The target was a bacterial DUF1080 domain-containing protein.

Target sequence: MNSFIGTWQDQGNAKITITGSQNFLTVTYNNGRGPFQGFEIDLTSPVINVNFTDDAPFVGVLGINNGKTQIFWINATVWTKI

Starting binder sequence: VTYSEEEIRQAAYLIAVHAKAGQFRDRRLRRATRRFLRRMRRQARDRRLRRAIRKLIRALRRPERFAEVDVAEYEALAQ

Predicted complex (target, then binder):
Amino acid sequence: MNSFIGTWQDQGNAKITITGSQNFLTVTYNNGRGPFQGFEIDLTSPVINVNFTDDAPFVGVLGINNGKTQIFWINATVWTKI
Amino acid sequence: VTYSEEEIRQAAYLIAVHAKAGQFRDRRLRRATRRFLRRMRRQARDRRLRRAIRKLIRALRRPERFAEVDVAEYEALAQ
């Protein structure tokens, strides 16, 4: 099971869907931004790498905060799993 | 886990892009990424792809080596 697969919401209430198989992921915003390709790396905390081709490649780390599953991106953006 | 040749090409390209952008400063992440690359390299059939992955593994040993990454090489292999 890949912990990144599912629906996420960023701090601006945009909804993002992550799909994929094995370590390879596709990231799509509900507003049509995307799709972006990414991959997951198994670490103590799982890590996602996504090439946001309209911005820059970013790394995110999976974590739990106040009972919510979140991705903490290196650019300080936080996504929360819905 | 078994990867297709196309998956290996795409992963190498994405990792190269992230390395060139300086996204692997964390040592534990670099180590895990190198392990992932070694697993894929063992499954890759194309000699140029295998050699490119070996170069990427070496570049991920230290952040000072990120400038050595030639993203265009990996992009060409992924086409």
């Amino acid at each position: 099971m890949n912990s990144f697969i599912g629906t996420w919401q960023d701090q601006g209430n945009a909804k993002i869907t992550i799909t994929g198989s094995q370590n390879f992921l596709t990231v799509t915003y509900n507003n049509g931004r995307g799709p972006f390709q990414g991959f997951e790396i198994d670490l103590t905390s799982p890590v996602i790498n996504v090439n946001f081709t309209d911005d820059a490649p970013f790394v995110g780390v999976l974590g739990i905060n106040n009972g919510k599953t979140q991705i903490f991106w290196i650019n300080a953006t936080v996504w929360t799993k819905i | 886990v078994t990867y297709s040749e196309e998956e290996i090409r795409q992963a190498a390209y994405l990792i190269a892009v992230h390395a060139k952008a300086g996204q692997f400063r964390d040592r534990r992440l670099r180590r895990a990424t190198r392990r992932f690359l070694r697993r894929m390299r063992r499954q890759a059939r194309d000699r140029r792809l295998r050699r490119a992955i070996r170069k990427l593994i070496r570049a991920l040993r230290r952040p000072e080596r990120f400038a050595e990454v030639d993203v265009a090489e990996y992009e060409a292999l992924a086409q």

Every structure and effect reported here was computed rather than measured, resting on a model's assessment of the predicted interface.

The first design evaluated E7Y, and it was predicted to bind more loosely than the starting sequence, which served as the reference. An acidic side chain in the binder's first helix became a large aromatic one. Neither version could be placed reliably on the target, so no contact explained the loss.

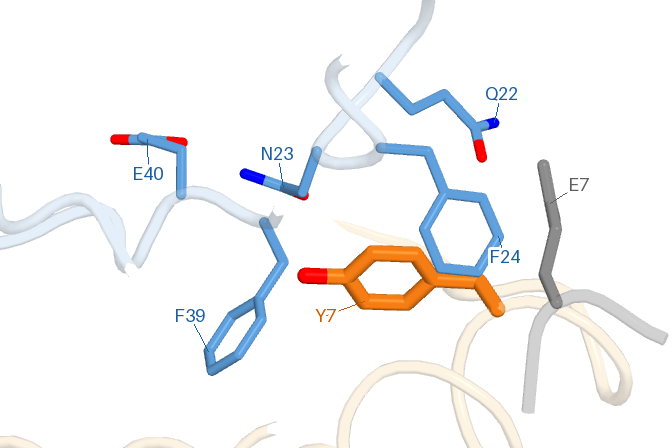
E7Y near target Asn23, Phe24 and Phe39, with the old side chain in gray, the new one in orange and target residues in blue. These views use one predicted model apiece and draw its polar contacts as dashes; the text goes by what most predictions agree on, which may be fewer bonds.

The binder was modified through L29V, and its predicted affinity held about steady. Valine kept this second-helix position hydrophobic while shortening its reach. The binding mode was uncertain with either residue, and Leu29 was retained.

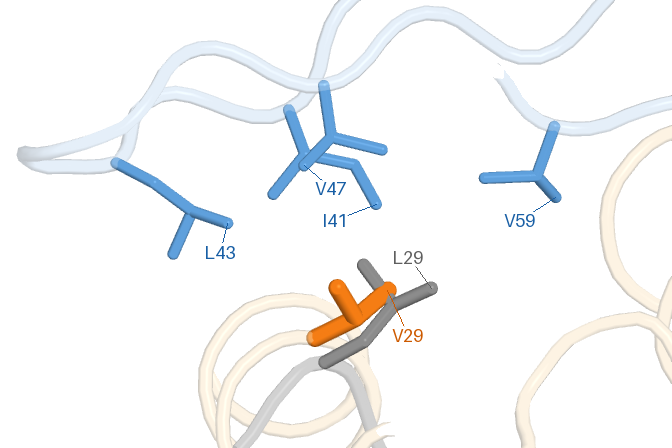
L29V with target Ile41, Leu43, Val47 and Val59.

By the model's reckoning, the L29M design was a weaker binder than the reference. Methionine is more flexible than leucine or valine and may have cost more to hold in place, although neither complex was defined well enough to support that inference.

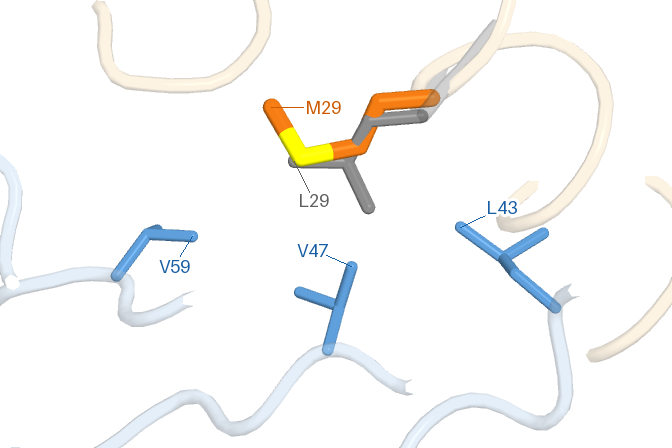
L29M beside target Leu43, Val47 and Val59.

The next entry was H18Y, and the computed verdict was destabilizing for binding. The substitution put a larger ring on the binder's first helix. With no dependable placement before or after, the cause remained open.

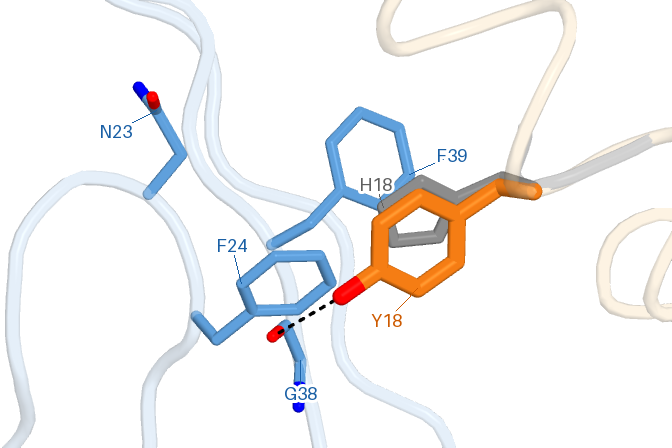
H18Y, with the old binder laid onto the new pose, near target Asn23, Phe24, Gly38 and Phe39.

Evaluation of L14F gave a looser predicted binder than the reference. This first-helix position stayed hydrophobic but took on a broad, rigid ring. The added bulk did not produce a well-defined complex, and Leu14 stayed.

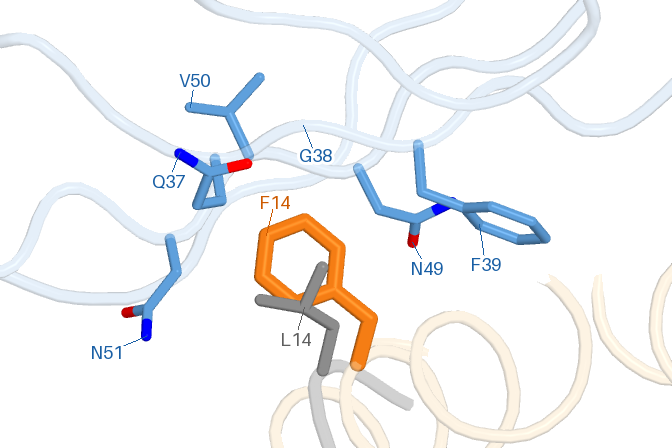
L14F with target Gln37, Gly38, Phe39 and Asn49.

With H18Q as the modification, modelled affinity was essentially unchanged. Glutamine resembles histidine in size and in its ability to donate and accept hydrogen bonds, which may be why it was tolerated where tyrosine was not. The interface remained unresolved, and the binder kept His18.

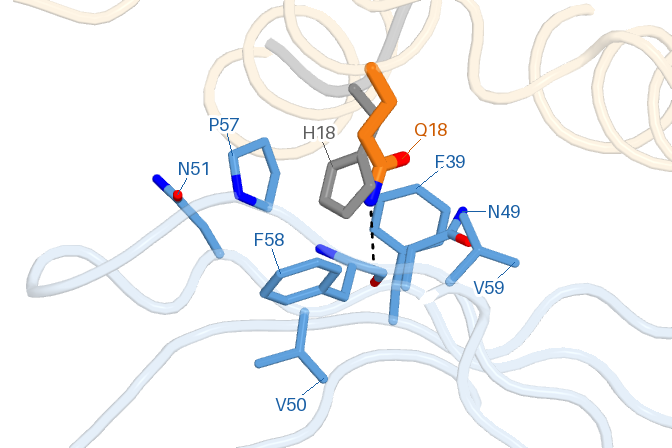
H18Q among target Asn49, Val50, Asn51, Pro57 and Phe58.

The model rated the F24R design a weaker binder than the reference. An aromatic residue in a binder loop gave way to a flexible, positively charged one. Lost hydrophobic surface was a possible cause, but neither structure offered trustworthy contacts.

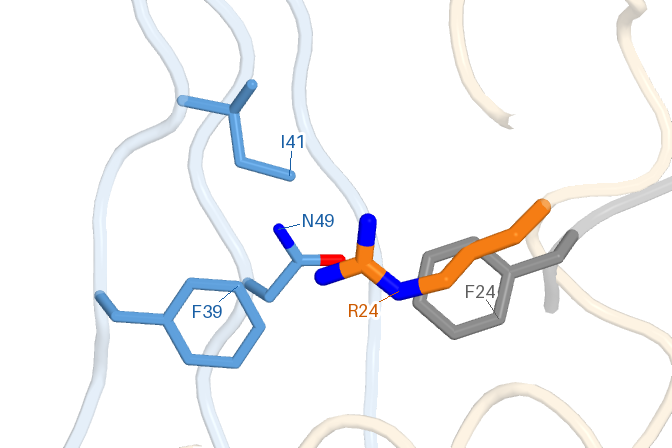
Binder substitution F24R near target Phe39, Ile41 and Asn49.

For Q23I, the predicted verdict was neutral for binding. In the same binder loop, a polar amide was exchanged for a branched hydrocarbon of similar bulk. The binder still had no clear position on the target, and the substitution was set aside.

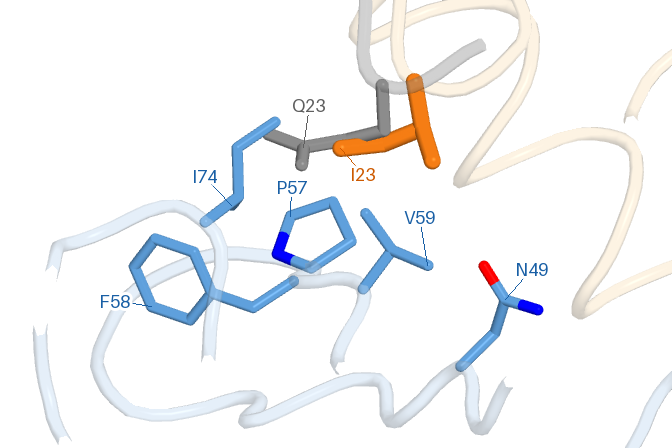
Q23I with target Pro57, Phe58, Val59 and Ile74.

When V17I was evaluated, the design was expected to bind about as tightly as the reference. An extra carbon on this first-helix side chain left the binding mode as uncertain as before, and the starting sequence remained the reference.

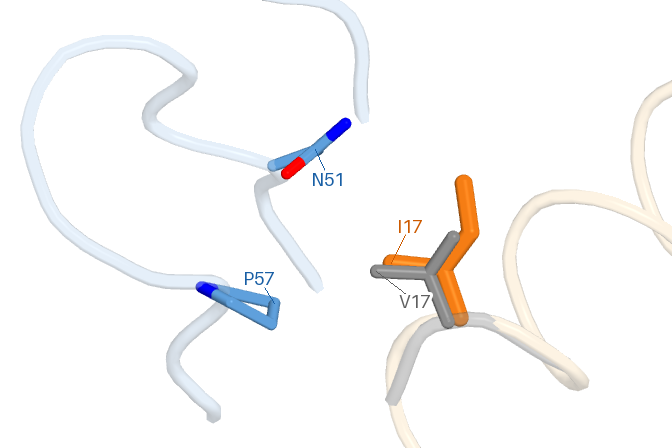
V17I beside target Asn51 and Pro57.

The binder was altered through T33I, and its predicted affinity rose. The complex was now modelled with confidence, with Ile33 of the binder's second helix resting against Ile41 on a target strand. Isoleucine keeps threonine's branched shape but replaces its hydroxyl with hydrocarbon, which probably suited this nonpolar surface and helped anchor the helix. T33I was carried forward in the new reference.

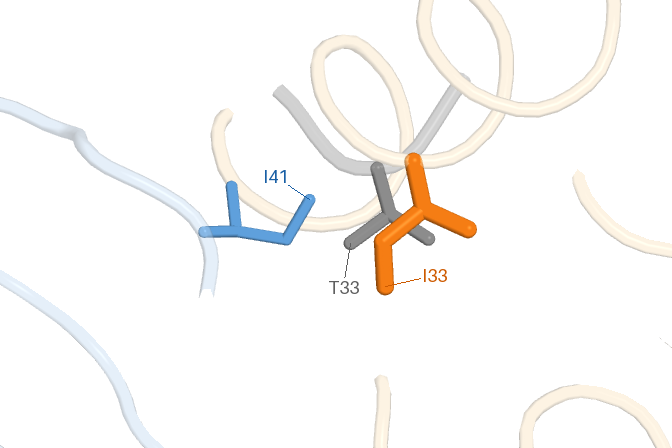
T33I next to target Ile41.

As the model judged it, the F24W design was a weaker binder than this new reference. The binder's Phe24 had lain against target Val59, whereas with tryptophan the placement became uncertain again. Since arginine had also fared worse, the position appeared to favor a nonpolar side chain of limited size.

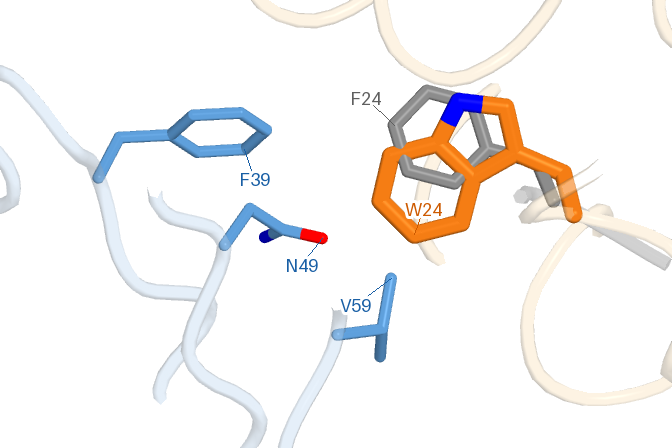
Binder substitution F24W with target Phe39, Asn49 and Val59.

The entry for Q23A came back as strongly stabilizing for predicted binding. The binder's Gln23 had leaned on target Pro57 and formed a hydrogen bond to its backbone, while Ala23 only grazed target Pro57, Val59 and Ile74. Direct contacts therefore did not explain the gain. Because the bulkier isoleucine had been neutral, albeit in the starting sequence, one inference was that a small residue let the loop settle more comfortably. Q23A joined T33I in the reference.

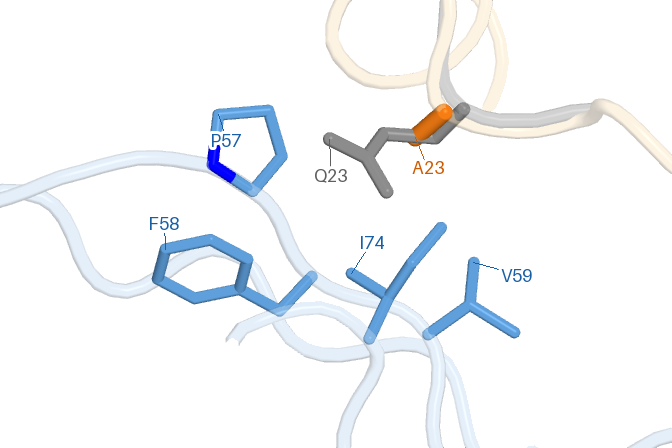
Q23A near target Pro57, Phe58, Val59 and Ile74.

F36I was evaluated next, and the design was predicted to bind far more loosely than the reference. From the binder's second helix, Phe36 had reached target Asn23, Phe24, Phe39 and Ile41. With isoleucine, no reliable complex remained. The smaller, branched side chain probably could not span this partly aromatic patch as the flat ring had.

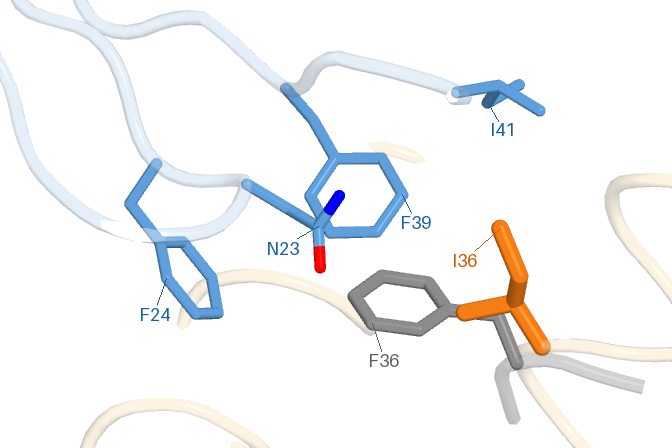
F36I among target Asn23, Phe24, Phe39 and Ile41.

On modification through H18R, computed affinity fell sharply. The binder's His18 had nestled against target Asn49, Val50, Asn51 and Pro57, hydrogen bonding to the backbones of Val50 and Phe58. The arginine design lost its defined placement. Taken with the earlier tyrosine and glutamine results, this suggested a site with room for a moderately sized polar group, where longer side chains fitted poorly.

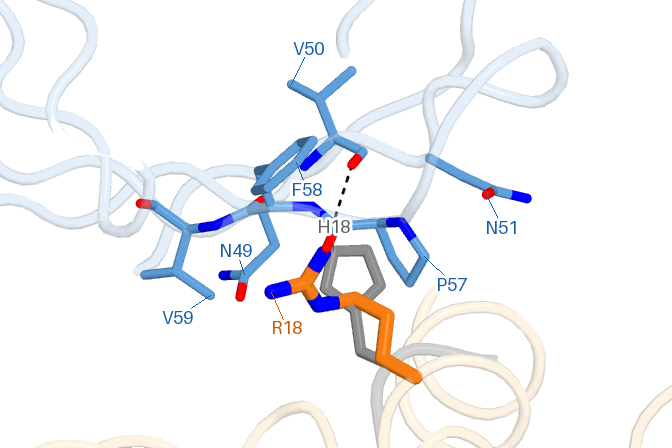
H18R with target Asn49, Val50, Asn51, Pro57 and Phe58.

By the model's estimate, the L14I design was a weaker binder than the reference. Both side chains lay against target Gln37, Gly38 and Phe39, but the binder's His18, a helical turn away, lost its contact with target Asn51. Branching closer to the backbone may have shifted the local packing. As phenylalanine had also done worse, leucine's shape seemed to matter beyond its hydrophobicity.

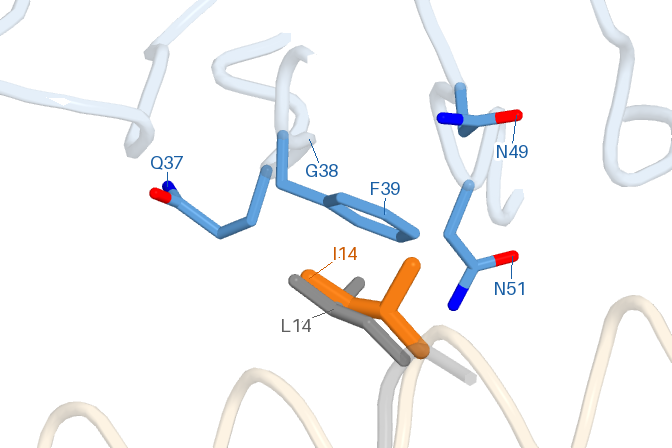
L14I beside target Gln37, Gly38, Phe39 and Asn51.

For A11G, the computed verdict was stabilizing for binding. Ala11 in the binder's first helix had pressed against target Phe24, which Gly11 only brushed, and the binder's Val1 gained a contact with target Gln22. Glycine usually costs helix stability, but removing the methyl group may have eased the fit around the target's ring. The substitution was kept.

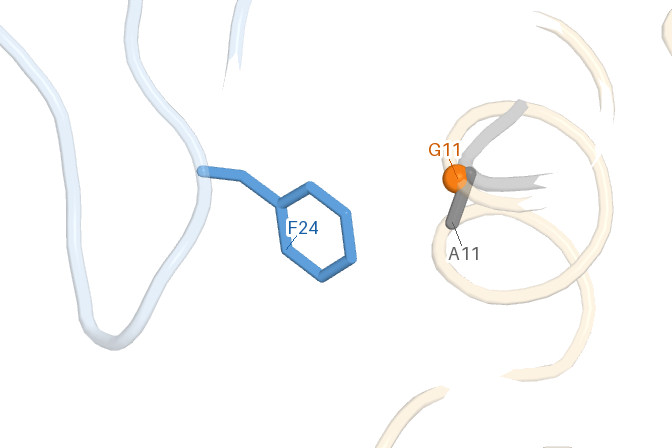
A11G next to target Phe24.

The best design overall combined A11G, Q23A and T33I. It had a confidently modelled interface and was predicted to bind far better than the starting sequence.

Final binder sequence: VTYSEEEIRQGAYLIAVHAKAGAFRDRRLRRAIRRFLRRMRRQARDRRLRRAIRKLIRALRRPERFAEVDVAEYEALAQ

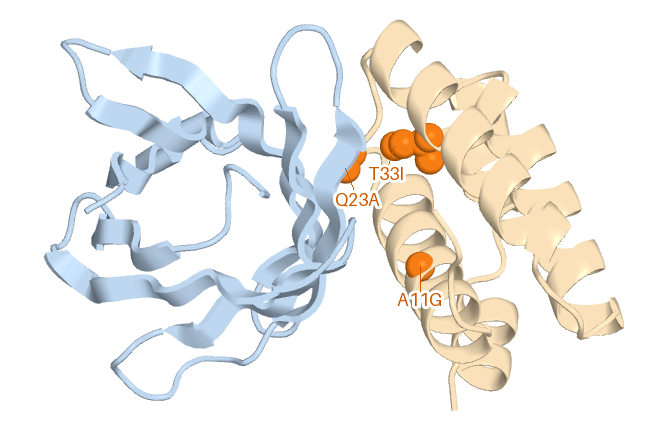
The whole final complex, with the target in pale blue, the binder in pale orange and the A11G, Q23A and T33I positions as orange spheres.

The predictions favored a binder that covered the exposed hydrophobic residues of the target's strands. On the binder's second helix, that meant an aromatic Phe36 against target Phe24, Phe39 and Ile41, a nonpolar Ile33 against target Phe39 and Ile41, and a branched Leu29 against target Ile41, Leu43 and Val47. On the first helix, Leu14 and Ile15 met target Phe39, while His18 supplied a compact polar group that hydrogen bonded to the target backbone. The binder's Val17 and Ala21 rested on target Pro57, and its loop residue Phe24 covered target Val59. Near the binder's N-terminus, Tyr3 and Glu7 lay against target Phe24, with Tyr3 also hydrogen bonding to target Asn23.

Beside these contacts, the predictions preferred small residues at binder positions 11 and 23, even at the price of some packing or a hydrogen bond. They disfavored most strongly isoleucine at binder position 36 and arginine at 18, and also went against tyrosine at 7 or 18, phenylalanine or isoleucine at 14, arginine or tryptophan at 24, and methionine at 29.